# Residue replacements in a minibinder against a Chitinophaga DUF4377 protein

The target was a DUF4377 domain-containing protein from Chitinophaga, possibly a single domain of it.

Target sequence: MMKPFYLLLALTLLFVACRKENFDANSPKDGQVISLFVDHYITGGDGHYFLNTDRNVKLNTYVQNFERELGYTYVIKAKVVRPNQPPQDGPSYWFEYQATLNKEKYVGKDTLTLPVFGFVAPSDAVFLRKVNGTLLYLSTKLIPANDNVKATLDSIYNAAPQILDKQPRPNFALKVQYAPNDYSSYIVHSVKY

Starting binder, 63 residues: MDLEKMTLEELEELHKEMRFLWLYLLKNSDDEEEKEKVKKIAQAAAKAVQHRWLKDGESPSSR

In silico complex, binder last:
């Protein structure tokens, strides 16, 4: 009677196959498929991707062909793409989207930090625009919480061309929350330098 | 290429497409001249988009 033994052996092999991904962000292997945790928001040049098996490990690169909605977290499968000769002014590696494993609506009220300026290889960038008198952060509307915040935002927007040329460039950041029941708008509570 | 004649939507699509092609060439091509040309187009498109983003708030076309 050896059927229970073979079943136990087969289950043991399955547990071995479920071992943690061996990923090293300092030396990623081309073609390796890993799972990423994707936070519910985007900032300029930053998709907020994390190693799913250790969400304290932020992965500071791009995921190509991934379409996402703000206000949702994801777990995705993504393949490492690593050029043989990484460029000096480009990413040393990135990911290609393969599949969504989980998608959940964010229902929290955490304050988010949105840098106003940054670098989206190969270019410096500002992440503000104005459409019909309304300021946007990327594609998301900005609703100032009060007149002082509004005046500060307008001042930064109007000075942005000159700020991009400064060395060192000021590190303005917006402190925001999603507007109630509206992931297409942020309420801006303050601007930090 | 005359970026001044393009709409903001066309510039954003050009930037996206050229950045995508640039990353593709980084992986798949040894032609440094082609990679540099595509990178320069992506950079020019990105600058044109930024210029339009910073000018749109002054548009008289608000309705």
């Amino acid at each position: 009677m050896m059927k229970p033994f073979y079943l136990l052996l087969a289950l043991t092999l399955l547990f071995v196959a479920c071992r943690k991904e061996n990923f090293d962000a300092n030396s990623p292997k081309d073609g390796q498929v890993i799972s990423l945790f994707v936070d519910h928001y985007i900032t300029g040049g930053d998709g907020h991707y994390f190693l799913n098996t250790d969400r304290n490990v932020k992965l500071n690169t791009y995921v190509q062909n991934f379409e996402r909605e703000l206000g949702y977290t994801y777990v995705i499968k993504a393949k490492v793409v690593r050029p043989n000769q990484p460029p000096q002014d480009g990413p040393s590696y990135w990911f290609e989207y393969q599949a969504t494993l989980n998608k959940e609506k964010y229902v929290g009220k955490d304050t988010l930090t949105l840098p106003v300026f940054g670098f989206v290889a190969p270019s410096d960038a500002v992440f503000l625009r104005k459409v019909n008198g309304t300021l946007l952060y990327l594609s998301t509307k900005l609703i100032p919480a009060n007149d002082n915040v509004k005046a500060t935002l307008d001042s930064i927007y109007n000075a942005a061309p000159q700020i991009l040329d400064k060395q060192p460039r000021p590190n303005f950041a917006l402190k925001v929350q999603y507007a109630p029941n509206d992931y297409s708008s942020y309420i801006v509570h303050s601007v930090k330098y | 290429m005359d970026l001044e004649k393009m709409t903001l939507e066309e510039l954003e699509e050009l930037h996206k497409e050229m950045r995508f092609l640039w990353l593709y060439l980084l992986k798949n091509s040894d032609d440094e001249e082609e990679k540099e040309k595509v990178k320069k187009i992506a950079q020019a498109a990105a600058k044109a988009v930024q210029h339009r983003w910073l000018k749109d708030g002054e548009s008289p076309s608000s309705r």

The site spanned a region around target Y62, P91 and W94, flanked by acidic D30 and D89, the stretch from V120 to K130, and a helix bearing Y157, A160 and P161. All structures and effects described here were computed, not measured. Each round altered the best binder so far, termed the parent.

## 1. K27M and Q43S

Binder K27, in helix 1, formed a salt bridge with target D30, lay against V81 and W94, and hydrogen-bonded to the R82 backbone. Binder Q43, in helix 2, contacted target P122 and bonded to its backbone. Next to the parent, the variant was predicted to bind far worse. No reliable pose emerged, possibly because methionine lacks lysine's charge and serine lacks glutamine's reach.

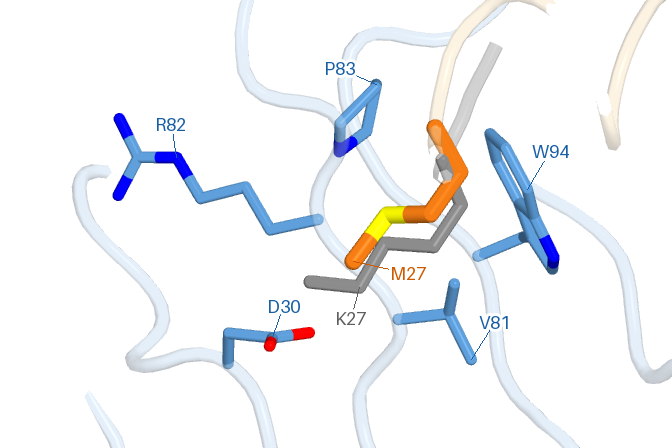
K27M near target D30, R82 and W94, with the old side chain gray, the new one orange and target residues blue. Dashes in these pictures mark polar contacts in a single prediction; the text counts only contacts that most of the models share.

## 2. L23V and K27Q

Binder L23, in helix 1, rested on target Q64, P91 and W94, one turn from the K27 salt bridge. In predicted binding, the pair was a large step backward. Its placement was uncertain. Valine is shorter and less suited to helices, and glutamine is uncharged, so either could have contributed.

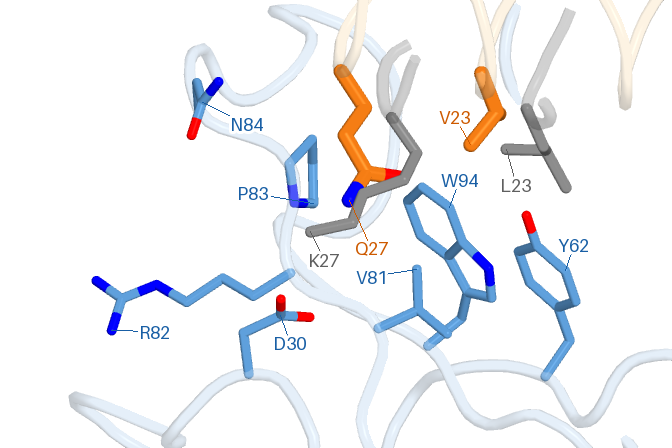
K27Q and L23V near target D30, Y62 and W94.

## 3. K27Y and G57D

Binder K27 paired with target D30, while loop residue G57 made a backbone hydrogen bond with target K130. All told, the variant was expected to bind more weakly. Y27 lay against target P83, P87, P91, S92 and W94 and bonded to the P91 backbone, and D57 touched K130. The added packing apparently did not offset the lost salt bridge and original hydrogen bonds.

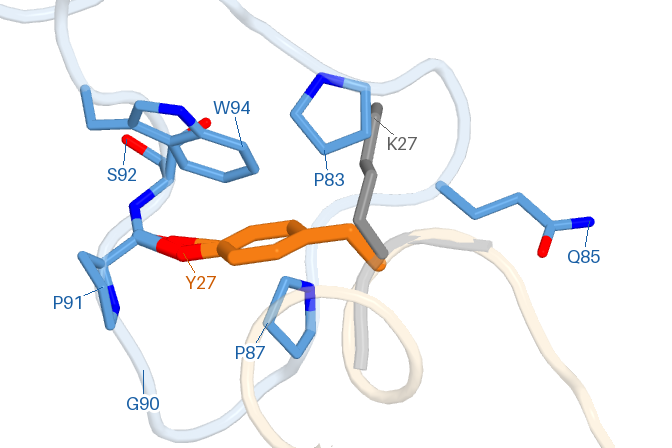
K27Y near target P87, P91 and W94, with the old binder superposed on the new pose.

## 4. L23M and K27I

Binder L23 and K27 both leaned on target W94, with K27 also reaching D30. The variant showed a loss in predicted affinity. It could not be placed with confidence. Both replacements were hydrophobic, which hinted that nonpolar bulk could not substitute for lysine's charge, although M23 may have shared responsibility.

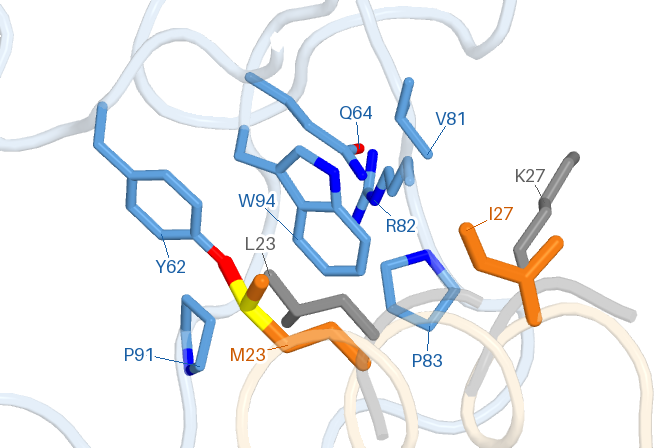
K27I and L23M near target V81, P91 and W94.

## 5. R19Y and H51K

Binder R19, in helix 1, contacted target Y62 and hydrogen-bonded to it and to the A121 backbone. H51, in helix 2, had no persistent target contact. With these replacements, predicted binding came out stronger, and the variant became the parent. Y19 only grazed target P91, and K51 made no lasting contact. Binder L26 gained target P91, but L23 lost it, and W22 and K39 lost P122. These contacts did not explain the gain.

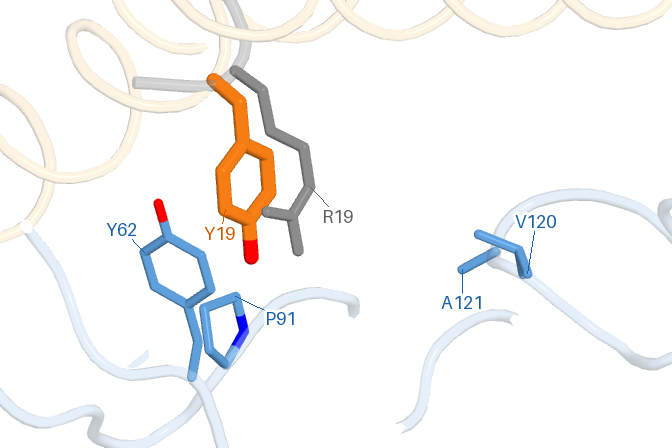
R19Y near target Y62, P91 and A121.

## 6. T7S and K16D

Neither binder T7, in a loop, nor K16, in helix 1, consistently touched the target. The variant was predicted to bind about as well as the parent, which was retained. Both positions stayed free of stable contacts, probably explaining the tolerance of even a charge reversal. Binder Y19 gained a hydrogen bond to target Y62.

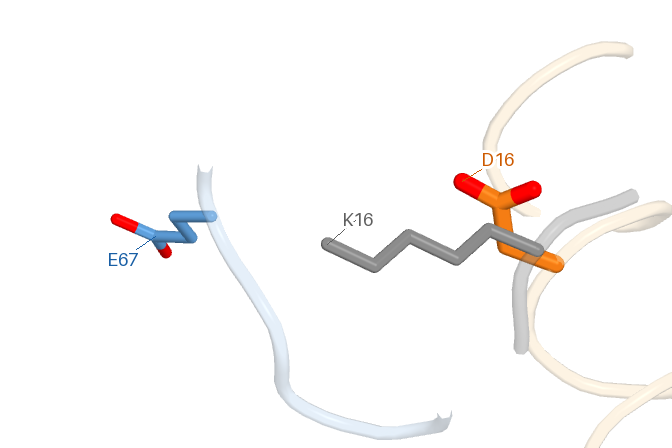
K16D near target E67.

## 7. Y19F and L54S

Binder Y19 brushed target P91. L54, in helix 2, nestled among target V126, Y157, A160 and P161, its backbone bonding to Y157. For predicted binding, this was a major setback. No dependable pose was obtained. Small, polar serine would leave that hydrophobic patch poorly covered, though the loss of the Y19 hydroxyl was not tested separately.

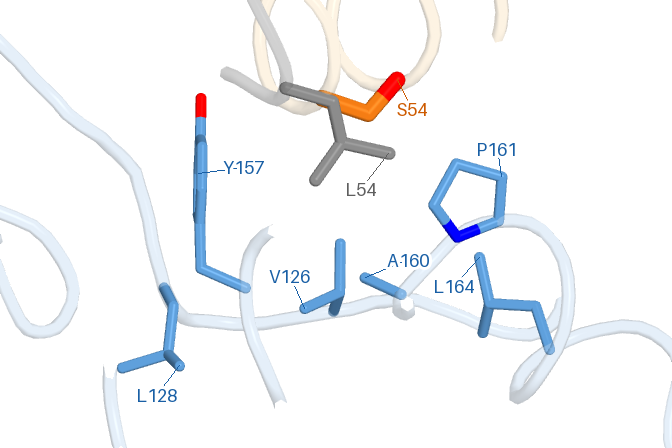
L54S near target V126, Y157 and P161.

## 8. Q43M and L54F

Binder Q43 lay against target P122, and L54 occupied the patch beside Y157. Overall, the variant was expected to bind much more weakly. M43 and F54 kept those neighbours, but the backbone bond to Y157 disappeared. Binder W53 also lost target F127 and L138, and Q50 lost its packing against V126. The larger ring may have displaced this end of helix 2.

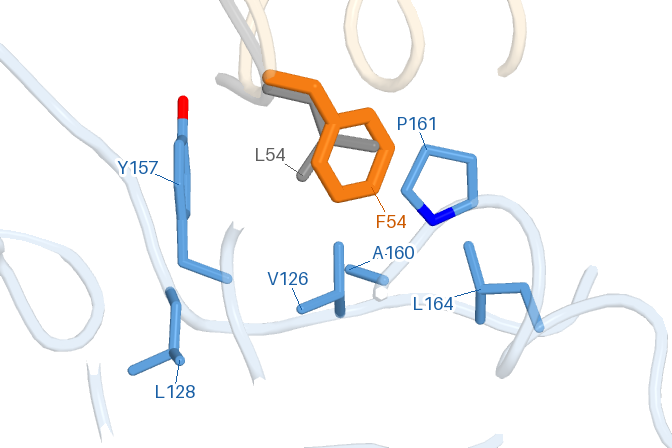
L54F near target V126, Y157 and A160.

## 9. F20Y and Q50L

Binder F20, in helix 1, skimmed target Q64. Q50, in helix 2, covered target A125 and V126 and hydrogen-bonded to the V126 backbone. Predicted affinity fell sharply. The pose was unreliable. Leucine's side chain cannot hydrogen-bond to an exposed backbone, a plausible cause that could not be separated from F20Y.

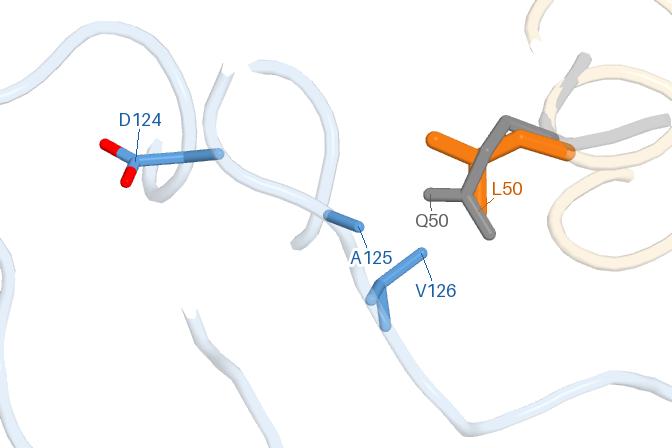
Q50L near target D124, A125 and V126, with the variant superposed on the earlier design's pose.

## 10. Q43E and Q50F

Binder Q43 touched target P122, and Q50 bonded to the V126 backbone. With both replaced, computed binding came out weaker than for the parent. E43 shifted to target S123, while F50 lay along D124, A125 and V126 without the hydrogen bond. Binder W22 and K39 regained target P122, but extra packing seemingly could not compensate.

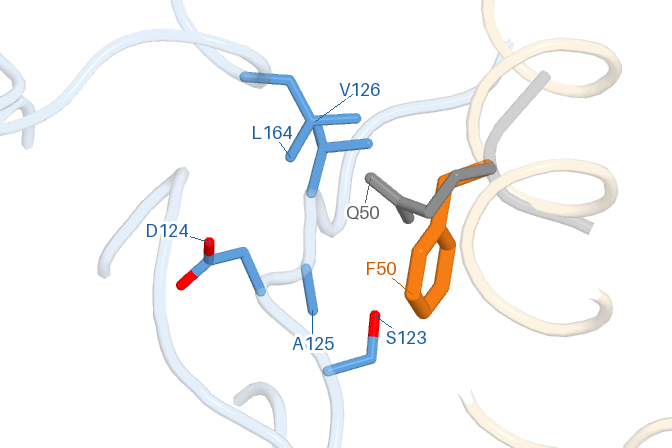
Q50F near target D124, A125 and V126.

## 11. L8K and K55F

Binder L8, in helix 1, and K55, in helix 2, made marginal contact with target R129 and Y157, respectively. Relative to the parent, the variant was predicted to bind much worse. K8 brought a positive charge close to R129, suggesting repulsion. F55 settled against target P161, while binder W53 lost target F127.

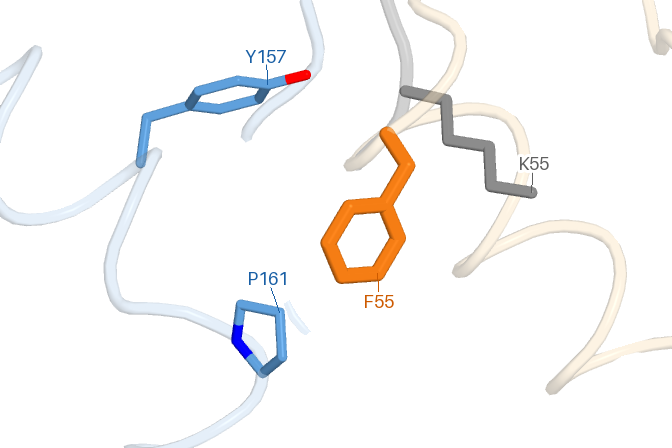
K55F near target Y157 and P161.

## 12. K39E and L54F

Binder K39, in helix 2, formed a salt bridge with target D89, and L54 sat beside target Y157. In modelled binding, the pair was a large step down. No trustworthy pose resulted. Glutamate would be expected to repel D89, but F54 had already accompanied a large loss in round 8, leaving the charge reversal's share unknown.

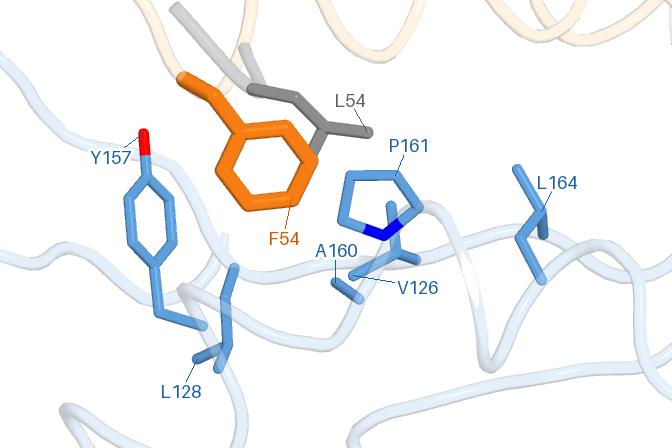
L54F near target V126, A160 and P161.

## 13. K27Q and Q50M

Binder K27 engaged target D30 and the R82 backbone, and Q50 engaged the V126 backbone. Taken together, the replacements were expected to weaken binding greatly. The binder's position was unresolved. Removing a charge from one helix and an amide from the other probably cost polar anchors at separate parts of the site.

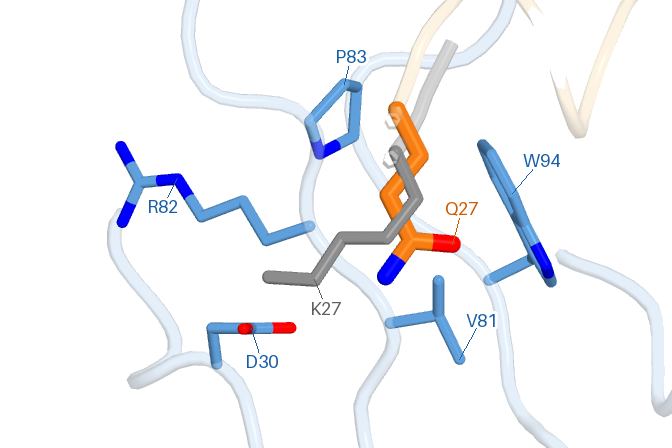
K27Q near target D30, V81 and R82.

## 14. F20H and D56E

Binder F20 lightly touched target Q64, as loop residue D56 did target K130 and Y157. The variant showed a gain in predicted affinity and became the parent. H20 and E56 remained just as peripheral, while binder L23 recovered target P91. The contacts offered little explanation, and neither replacement could be credited alone.

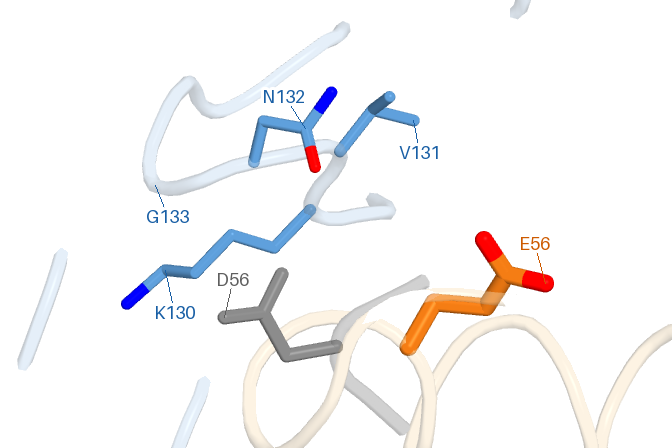
D56E near target K130 and N132.

## 15. L23F and W53R

Binder L23 rested on target Q64, P91 and W94. W53, in helix 2, lay against target F127, R129 and L138, its backbone bonding to Y157. With this pair, predicted binding came out far weaker. No credible pose was found. Arginine would remove a broad aromatic surface and put a like charge beside R129; the effect of F23 could not be read from this round.

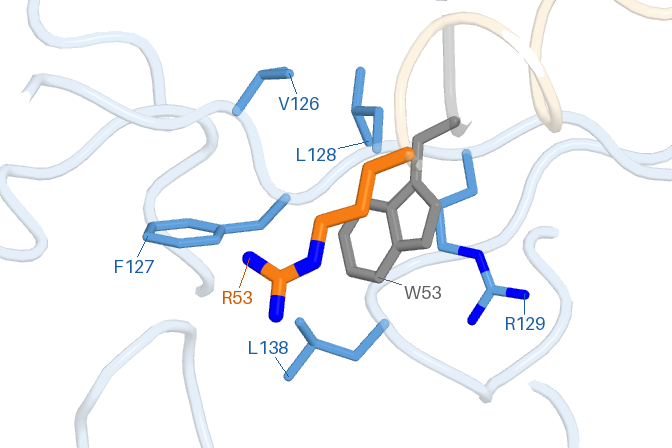
W53R near target F127, R129 and L138.

## 16. L8Y and L26Y

Binder L8 was at the edge of target R129, and L26, in helix 1, fitted against target P87, P91 and W94. Compared with the parent, the variant was predicted to bind far worse. Its pose was indeterminate. Tyrosine may have crowded the proline-rich loop at position 26, although Y8 could also have interfered.

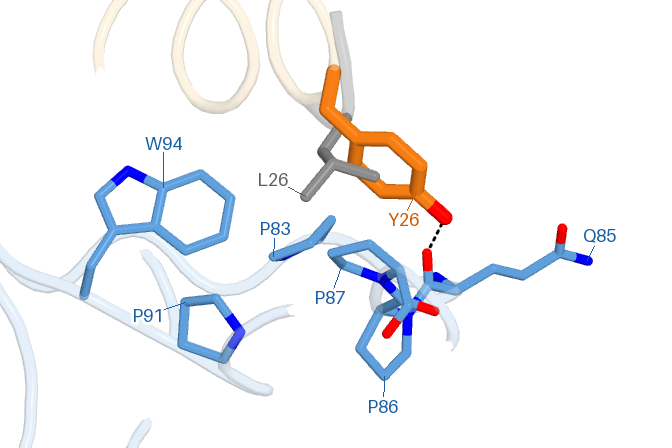
L26Y near target P87, P91 and W94.

## 17. W22H and W53I

Binder W22, in helix 1, covered target G90 and P91, and W53 covered target F127, R129 and L138. For predicted binding, the pair was a severe setback. No arrangement was well supported. Both replacements were smaller than tryptophan and probably left these surfaces underfilled.

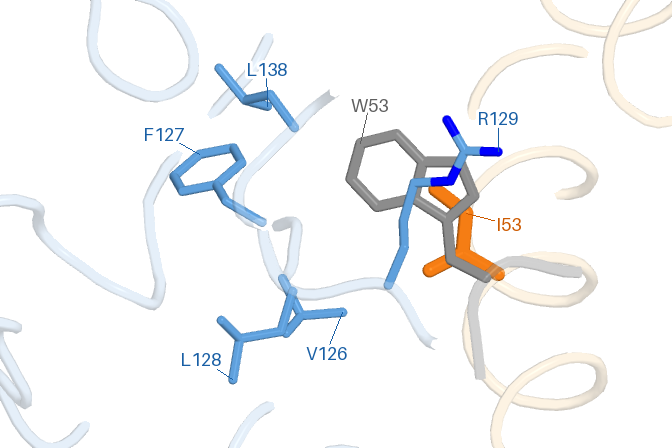
W53I near target F127, R129 and L138.

## 18. Y19R and L23F

In this parent, binder Y19 contacted and hydrogen-bonded to target Y62, while L23 rested on target Q64, P91 and W94. All told, the variant was expected to bind more strongly, and it was kept. The restored R19 bonded to the target A121 backbone, and F23 added Y62 to leucine's contacts. Binder W22 gained target A121 and P122, and K39 regained P122, while W22 and L26 lost P91. Phenylalanine plausibly filled this aromatic region better, though its effect was not isolated. Its presence here pointed to W53R as the likelier liability in round 15.

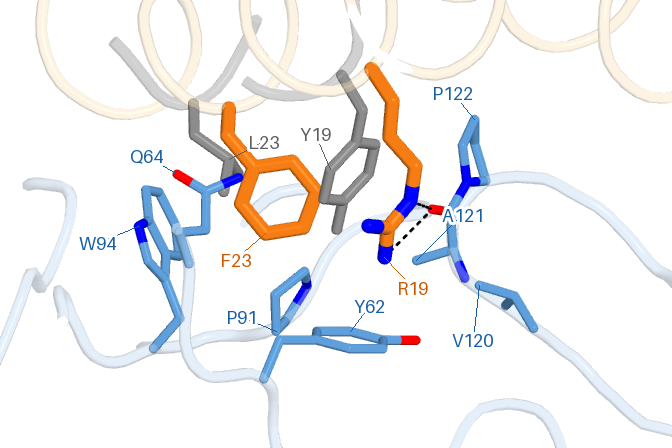
L23F and Y19R near target Y62, W94 and A121.

## The resulting design

The round 18 variant was the best overall, with a confidently modelled interface and far better predicted binding than the start. It carried F20H, L23F, H51K and D56E, with position 19 back to arginine.

Final sequence: MDLEKMTLEELEELHKEMRHLWFYLLKNSDDEEEKEKVKKIAQAAAKAVQKRWLKEGESPSSR

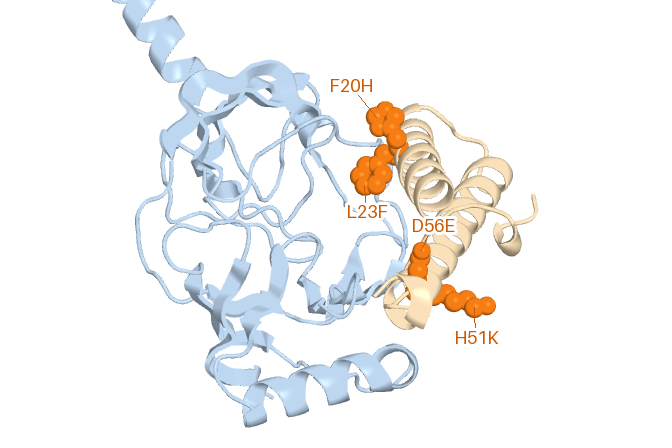
The final complex, with the target pale blue, the binder pale orange and side chains differing from the start as orange spheres.

Because replacements came in pairs, preferences at single positions remained inferences. The predictions favored hydrophobic binder residues at W22, F23 and L26, against target Y62, W94 and the proline-bearing loops. They also favored a large aromatic at W53, against target F127 and L138, and leucine at 54, beside target Y157.

Around these, the preferred design paired binder E12, K27 and K39 with target R129, D30 and D89, respectively, and used binder R19, Q43 and Q50 to hydrogen-bond to the target backbone. The predictions argued against neutralizing K27, making Q50 nonpolar, shrinking the tryptophans, exchanging L54 for serine or phenylalanine, enlarging L26, or placing like charges near target R129 or D89.